The target is stromal cell-derived factor 1 from Xenopus tropicalis, a chemokine that guides cell migration. The site combines its N-terminal loop region with neighbouring strands, offering hydrophobic patches among positively charged side chains.

Target sequence: KPVSLVYRCPCRYFESNVPKSNIKHLKILSTSNCSLQIVARLKHNGKQICLDPKTKWIQEYLEKALNKKVKT

Starting sequence of the 74-residue minibinder: GYEELFEEFLKAAKRRDKEAMKDLFQEAQGLYMDAIEELEEEGEDSEEAIARVKTAEKYFDAMDKIFDRVMEQS

Computed backbone of the complex, before any changes:
């Protein structure tokens, strides 16, 4: 369910050159009136960043995550 | 906090240092994400979590507007 108190797209900048090995975990953030936003927690600095959804391996991740929920 | 981050963002904007602005805006973006995460964990009835999200949103909106103006200038 979208976070109802967030009215804007918090992802303004997207990183495209983030190696998978630097990513601690990913999550999908859904907010009102925004496309799905892919948020990663980085291992080396502990910061959260937004990932470019056009990146091929991220699209594969999203497909697996959605299919995993459906296939149960 | 946000006040110090916003002051550095304004300094970068005055000198049109787009790389510094991007770095500071990304830091603000991360703090905004942290505030949203805290709201999800604490619940939408937590006044402190709501205040953190609203504060982050106000600064983020201001940075967004300033950044757009600088990026429109060639």
């Amino acid at each position: 369910k979208p976070v109802s108190l967030v009215y804007r797209c918090p992802c303004r900048y997207f990183e495209s050159n983030v190696p998978k090995s630097n990513i601690k975990h990913l999550k999908i953030l859904s907010t009102s009136n925004c496309s799905l936003q892919i948020v990663a927690r980085l291992k080396h600095n502990g910061k959260q960043i937004c990932l470019d959804p056009k990146t091929k391996w991220i699209q594969e991740y999203l497909e697996k995550a959605l299919n995993k929920k459906v296939k149960t | 906090g946000y006040e110090e981050l916003f002051e550095e963002f304004l300094k970068a904007a005055k000198r049109r240092d787009k790389e510094a602005m991007k770095d500071l805006f990304q830091e603000a973006q991360g703090l905004y994400m942290d505030a949203i995460e805290e709201l999800e964990e604490e619940g939408e009835d937590s006044e402190e979590a709501i205040a953190r999200v609203k504060t982050a949103e106000k600064y983020f909106d201001a940075m967004d507007k300033i950044f757009d103006r600088v990026m429109e200038q060639s």

The binder meets the site mainly through its second and third helices. Each candidate alters the incumbent, the best design so far, and is compared with it. All structures and outcomes here are computed, not measured.

## Candidate 1: Glu57Tyr

The predicted effect of Glu57Tyr is negative, and the starting design stays. In helix 3, the glutamate lies against target Arg8, so losing its charge or adding a bulky ring may be unfavourable. The candidate cannot be placed reliably on the target, which leaves the cause uncertain.

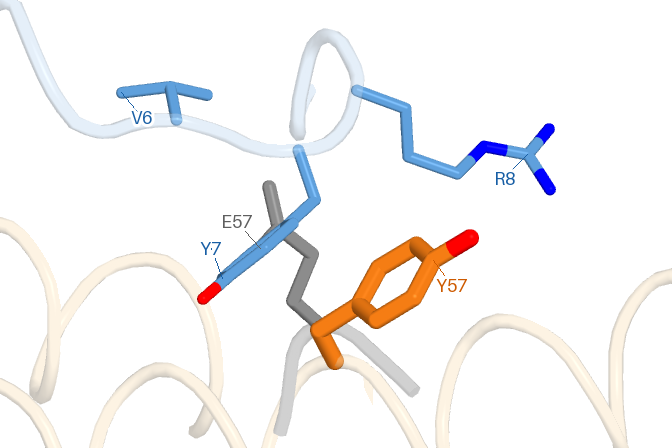
Binder Glu57Tyr, with the old side chain gray and the new one orange, beside target Val6, Tyr7 and Arg8 in blue. Each close-up shows one of several predicted models, with close polar atoms joined by dashes; the text counts only contacts that most of the models share.

## Candidate 2: Phe60Ile

Phe60Ile, in helix 3, leaves the modelled interaction about the same and is not kept. Phenylalanine rests against target Arg8, Pro10 and Arg12, whereas isoleucine only grazes Arg8. New contacts from binder Met33 to target Ile49 and Cys50 may offset the loss.

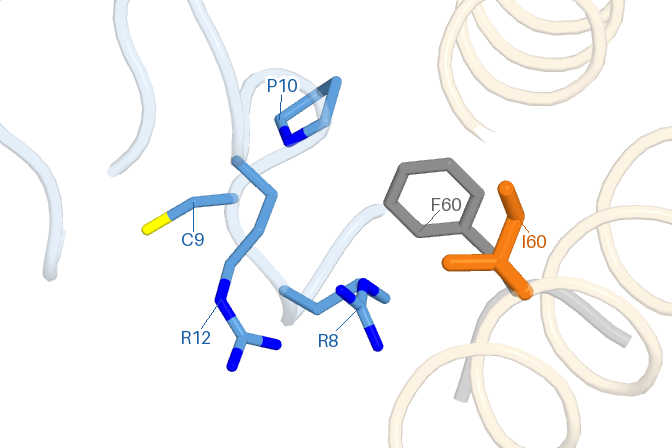
Phe60Ile beside target Arg8, Pro10 and Arg12.

## Candidate 3: Phe60Met

Phe60Met is expected to leave affinity essentially unchanged, so phenylalanine stays. Of the ring's target partners, methionine retains only Arg8, while binder Tyr32 gains a hydrogen bond to that residue's backbone. An aromatic ring seems dispensable here in this design.

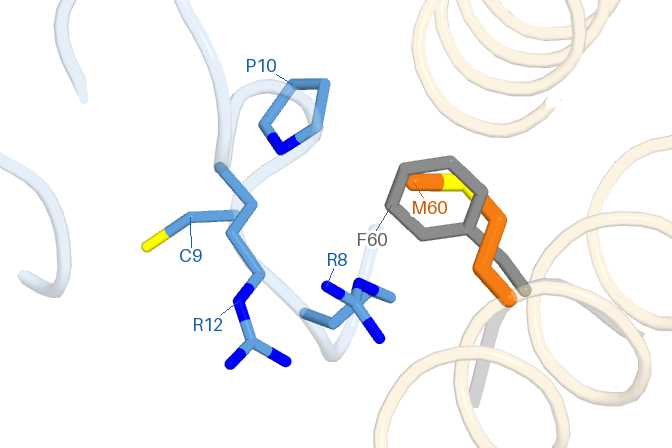
Phe60Met with target Arg8, Pro10 and Arg12.

## Candidate 4: Phe67Asp

The predicted effect of Phe67Asp is neutral, and the incumbent stands. This helix 3 phenylalanine scarcely reaches target Arg12 and Tyr13; aspartate forms a salt bridge with the first and a hydrogen bond with the second. The cost of stripping water from a charged group may cancel these gains.

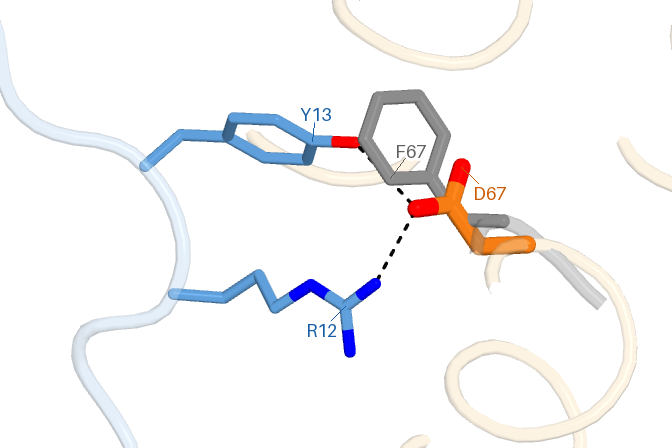
Phe67Asp near target Arg12 and Tyr13.

## Candidate 5: Gly30Gln

Gly30Gln, in helix 2, makes little difference to predicted affinity and is set aside. Glycine is in marginal contact with target Gln48, whereas glutamine reaches target Lys47. Nearby, binder Gln26 loses its hydrogen bond to target Glu15, suggesting a trade of contacts with no net benefit.

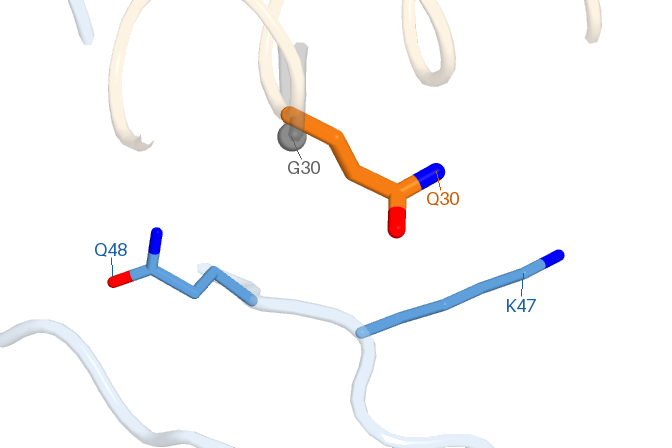
Gly30Gln beside target Lys47 and Gln48.

## Candidate 6: Asp61Gln

With Asp61Gln, the modelled interaction holds steady and the incumbent remains. The helix 3 aspartate forms a salt bridge with target Arg8, while glutamine finds no lasting partner. That bridge may be expendable because binder Asp64 also pairs with the same arginine.

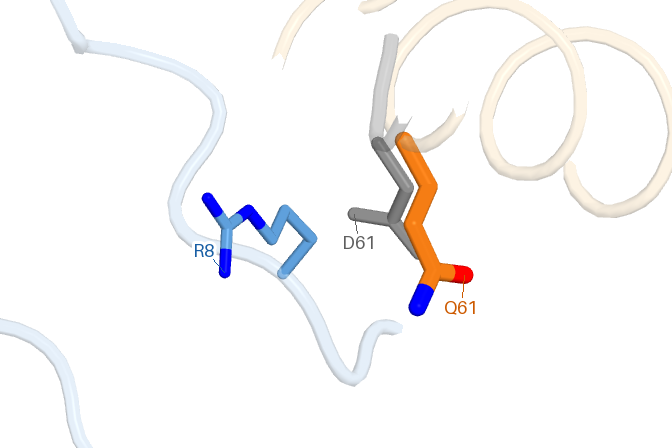
Asp61Gln next to target Arg8.

## Candidate 7: Glu44Ser

Glu44Ser has a neutral predicted effect and is not adopted. From the loop between helices 2 and 3, glutamate hydrogen-bonds to target Ser4 and leans on Leu5. The shorter serine merely brushes Leu5, suggesting that these loop contacts contribute little.

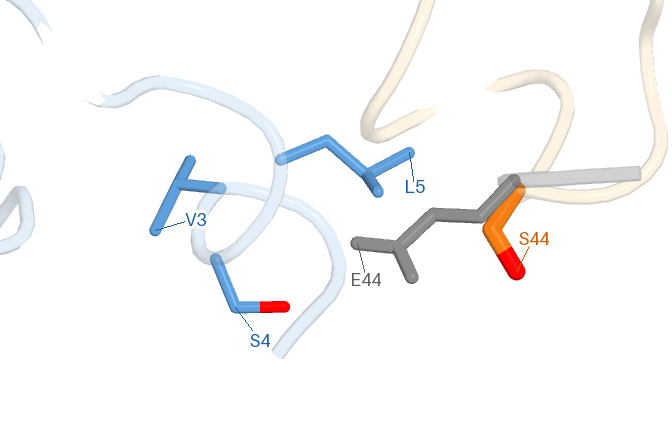
Glu44Ser with target Val3, Ser4 and Leu5.

## Candidate 8: Gln26Lys

Gln26Lys is expected to enhance affinity slightly, and this candidate becomes the incumbent. The helix 2 side chain keeps its contact with target Tyr13, while its hydrogen bond to target Glu15 becomes a salt bridge. Lysine probably suits both neighbours, offering a hydrocarbon stem to the ring and a positive tip to the carboxylate.

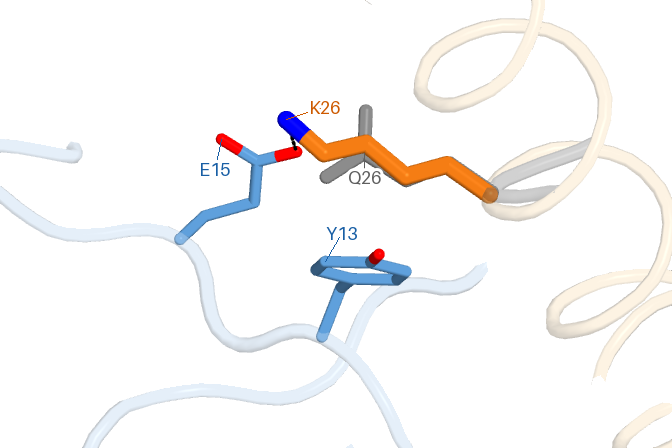
Gln26Lys beside target Tyr13 and Glu15.

## Candidate 9: Glu27Asp

Predicted affinity hardly moves with Glu27Asp, which is not carried forward. Both acids form a salt bridge from helix 2 to target Lys47, so the pairing appears to tolerate a side chain one carbon shorter.

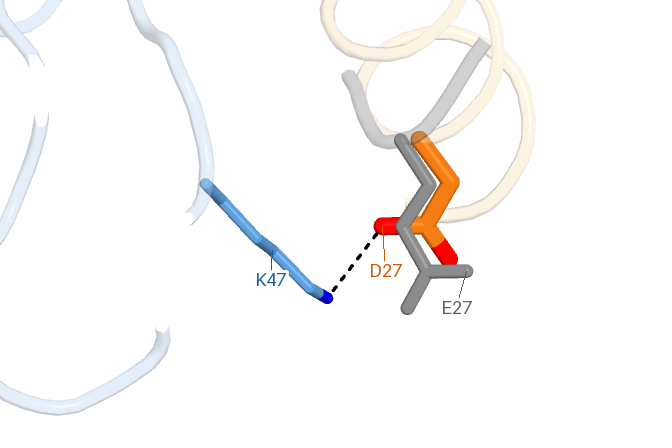
Glu27Asp near target Lys47.

## Candidate 10: Glu44Trp

Glu44Trp leaves the modelled interaction about as strong as before, and glutamate stays. Tryptophan gives up the loop's hydrogen bonds to target Ser4 and spreads over Lys1, Pro2 and Leu5. As with serine, different contacts bring a similar result, perhaps because this end of the target is flexible.

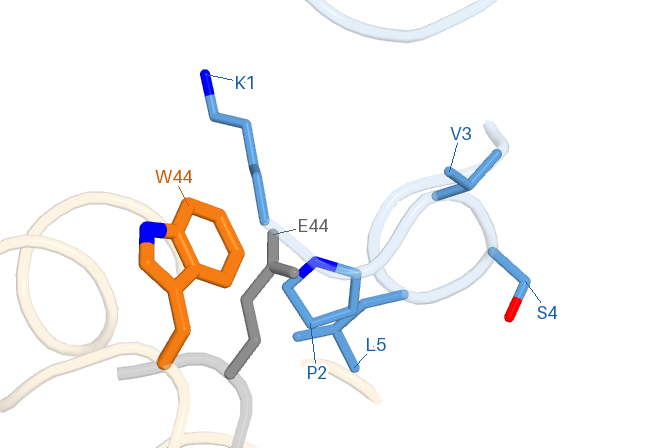
Glu44Trp alongside target Lys1, Pro2, Ser4 and Leu5.

## Candidate 11: Phe60Leu

The predicted effect of Phe60Leu is slightly positive, and it joins Gln26Lys in the incumbent. Phenylalanine at this stage touches target Pro10 and Arg12; leucine meets Arg8 instead. Binder Met33 also shifts from target Pro10 and Cys11 to Ile49 and Cys50. Isoleucine produces some of the same changes without benefit, so the contacts do not fully explain the gain.

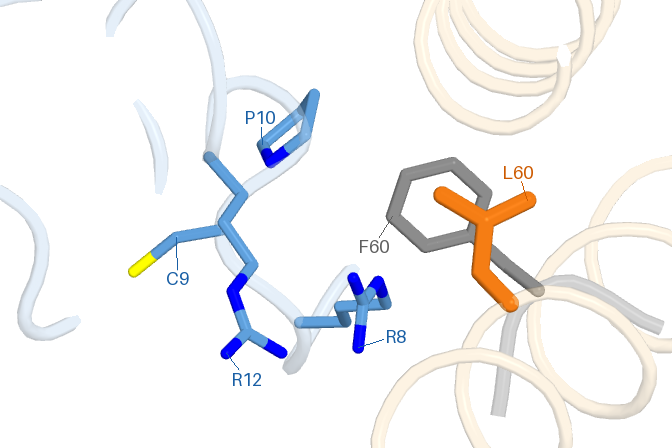
Phe60Leu with target Arg8, Pro10 and Arg12.

## Candidate 12: Lys22Arg, Phe25Val and Leu60Phe

With Lys22Arg, Phe25Val and Leu60Phe together, the modelled interaction gets stronger, and all three are carried forward. In helix 2, Arg22 loses the contact that lysine makes with target Tyr13, while Val25 keeps Tyr13 but gives up Arg12. The restored Phe60 meets target Arg12 and Tyr13 in place of leucine's partner Arg8, and binder Asp64 gains a hydrogen bond to Tyr13.

The smaller valine may let helix 3 settle around the target tyrosine, but no single substitution can be given the credit.

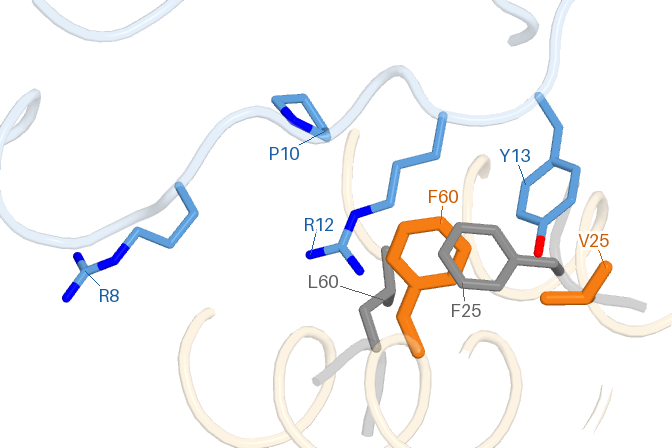
Leu60Phe and Phe25Val with target Arg8, Pro10, Arg12 and Tyr13.

## Candidate 13: Asp64Glu

Asp64Glu is not expected to alter affinity appreciably, so aspartate remains in helix 3. The longer acid keeps the salt bridge to target Arg12 and adds one to Arg8. It still touches target Tyr13 but loses the hydrogen bond to it, which may balance the gain.

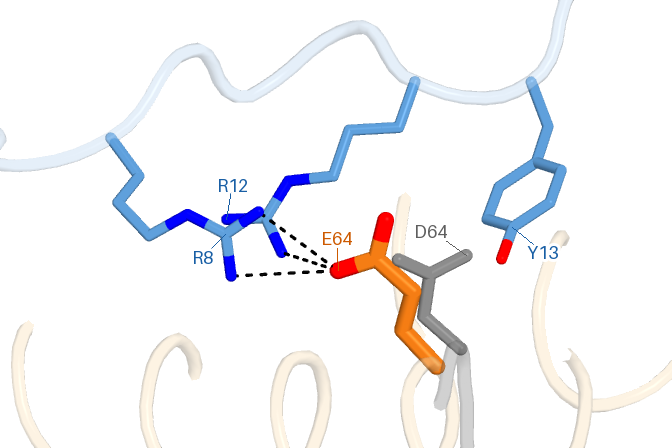
Asp64Glu beside target Arg8, Arg12 and Tyr13.

## Candidate 14: Asp34Ser

For Asp34Ser the predicted effect is neutral, and the incumbent is retained. Serine forfeits a salt bridge to target Arg41 and a hydrogen bond to Gln48, which it now only skims. Binder Glu37, a turn along helix 2, engages both residues and may cover the loss.

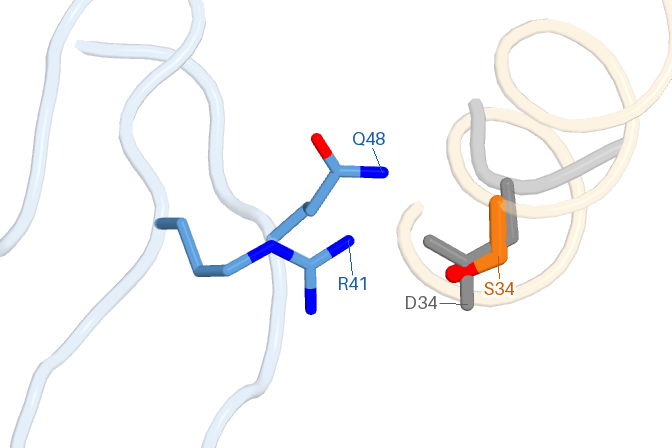
Asp34Ser near target Arg41 and Gln48.

## Candidate 15: Gln29Ile

Gln29Ile is expected to reduce affinity greatly and is discarded. From helix 2, glutamine hydrogen-bonds to the backbone of target Arg12 and Tyr13 and lies against the tyrosine. An isoleucine side chain cannot make such bonds, which plausibly fix the helix against the target loop. This remains an inference, since no dependable bound arrangement emerges for the candidate.

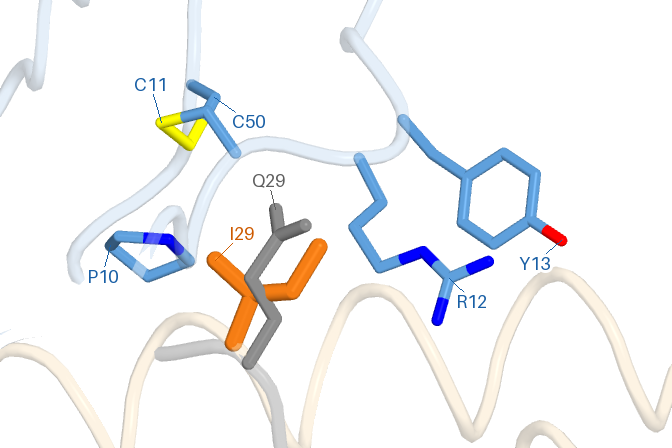
Gln29Ile with target Cys11, Arg12, Tyr13 and Cys50.

## Candidate 16: Met33Leu

Met33Leu makes the modelled interaction stronger and enters the incumbent. From helix 2, methionine spans target Pro10, Cys11, Val39, Gln48 and Cys50. Leucine releases the first two, keeps the others and adds Ile49, along with a backbone hydrogen bond to Gln48. Its compact, branched shape may seat the helix better against the strands, with less flexibility to lose on binding.

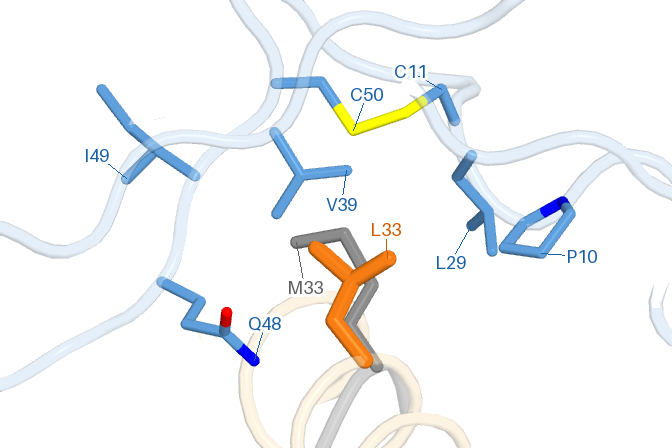
Met33Leu among target Pro10, Cys11, Val39, Gln48, Ile49 and Cys50.

## Candidate 17: Gly30Ser

Gly30Ser brings no clear change in predicted affinity and is not kept. Serine turns glycine's faint contact with target Gln48 into a closer one, hydrogen-bonding to its backbone. However, binder Leu33 loses its own bond to Gln48 and its contact with target Ile49, so one interaction seems to replace another.

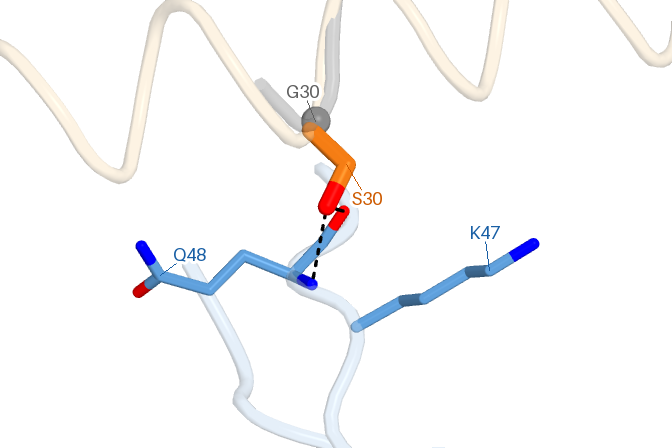
Gly30Ser beside target Lys47 and Gln48.

## Candidate 18: Asp68Gln

The modelled interaction is much the same with Asp68Gln, and aspartate stays. This helix 3 position exchanges a salt bridge to target Arg12 for a hydrogen bond to Tyr13. Binder Asp64 still pairs with the arginine, perhaps making a second acid unnecessary.

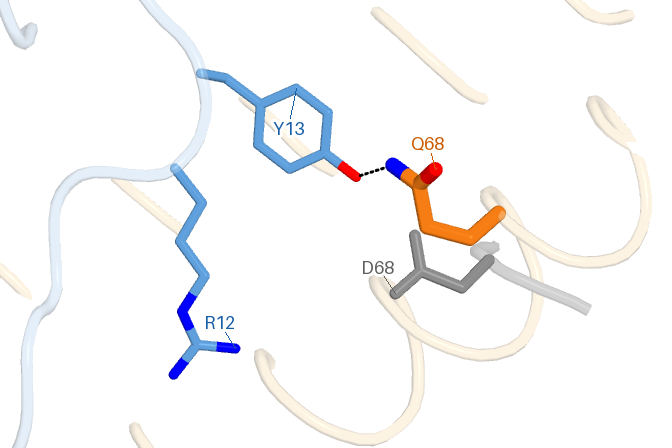
Asp68Gln near target Arg12 and Tyr13.

## Candidate 19: Ile50Ala

Ile50Ala has a neutral predicted effect, leaving the incumbent in place. Isoleucine in helix 3 rests on target Leu5, which alanine hardly reaches. Binder Leu39 and Glu44 also contact that leucine, which may explain the tolerance.

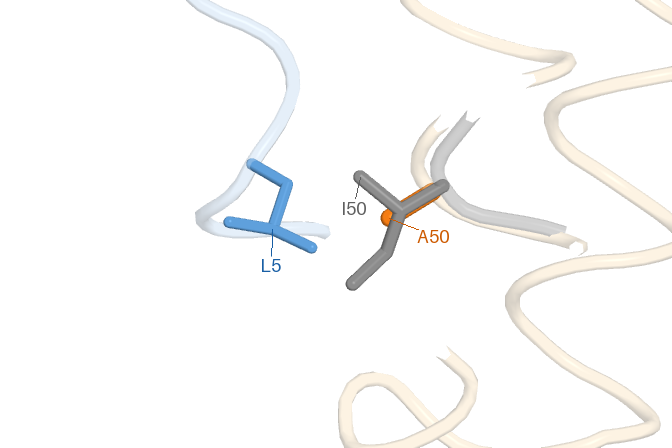
Ile50Ala next to target Leu5.

## The final design and what the target wants

The best design overall is candidate 16: GYEELFEEFLKAAKRRDKEAMRDLVKEAQGLYLDAIEELEEEGEDSEEAIARVKTAEKYFDAMDKIFDRVMEQS

It carries Lys22Arg, Phe25Val, Gln26Lys and Met33Leu, with position 60 back at phenylalanine. Its modelled interaction is far stronger than that of the starting design, although the interface is predicted with only moderate confidence.

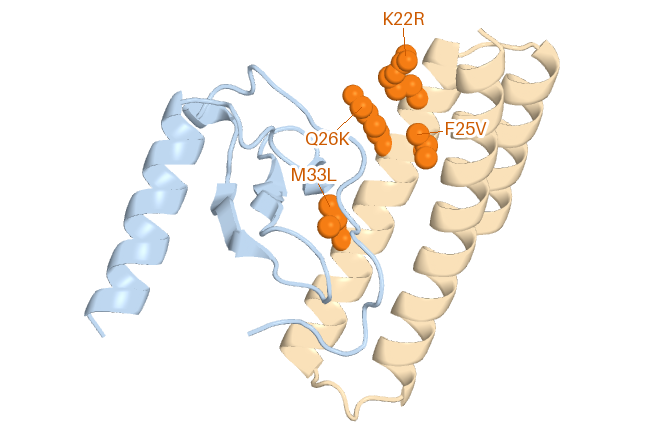
The final complex, with the target pale blue, the binder pale orange and the side chains that differ from the start as orange spheres.

The predictions favor an interface built on binder helix 2. Position 29 appears to need a hydrogen-bonding side chain such as glutamine for the backbone of target Arg12 and Tyr13. Leucine is preferred to methionine at 33, against the target's strands, and lysine has a slight edge at 26, opposite target Glu15. Binder Arg22, Val25 and Phe60 are favored as a set, the last two meeting target Tyr13; in earlier designs, position 60 accepts several hydrophobic side chains.

Around this core, the favored design sets acids against the target's arginines, although those at binder positions 34, 61 and 68 can each be replaced singly with little predicted cost. Added contacts at binder positions 30, 44 and 67 bring no clear gain. The changes to avoid, by these predictions, are tyrosine in place of binder Glu57 beside target Arg8 and, above all, a nonpolar residue such as isoleucine in place of binder Gln29.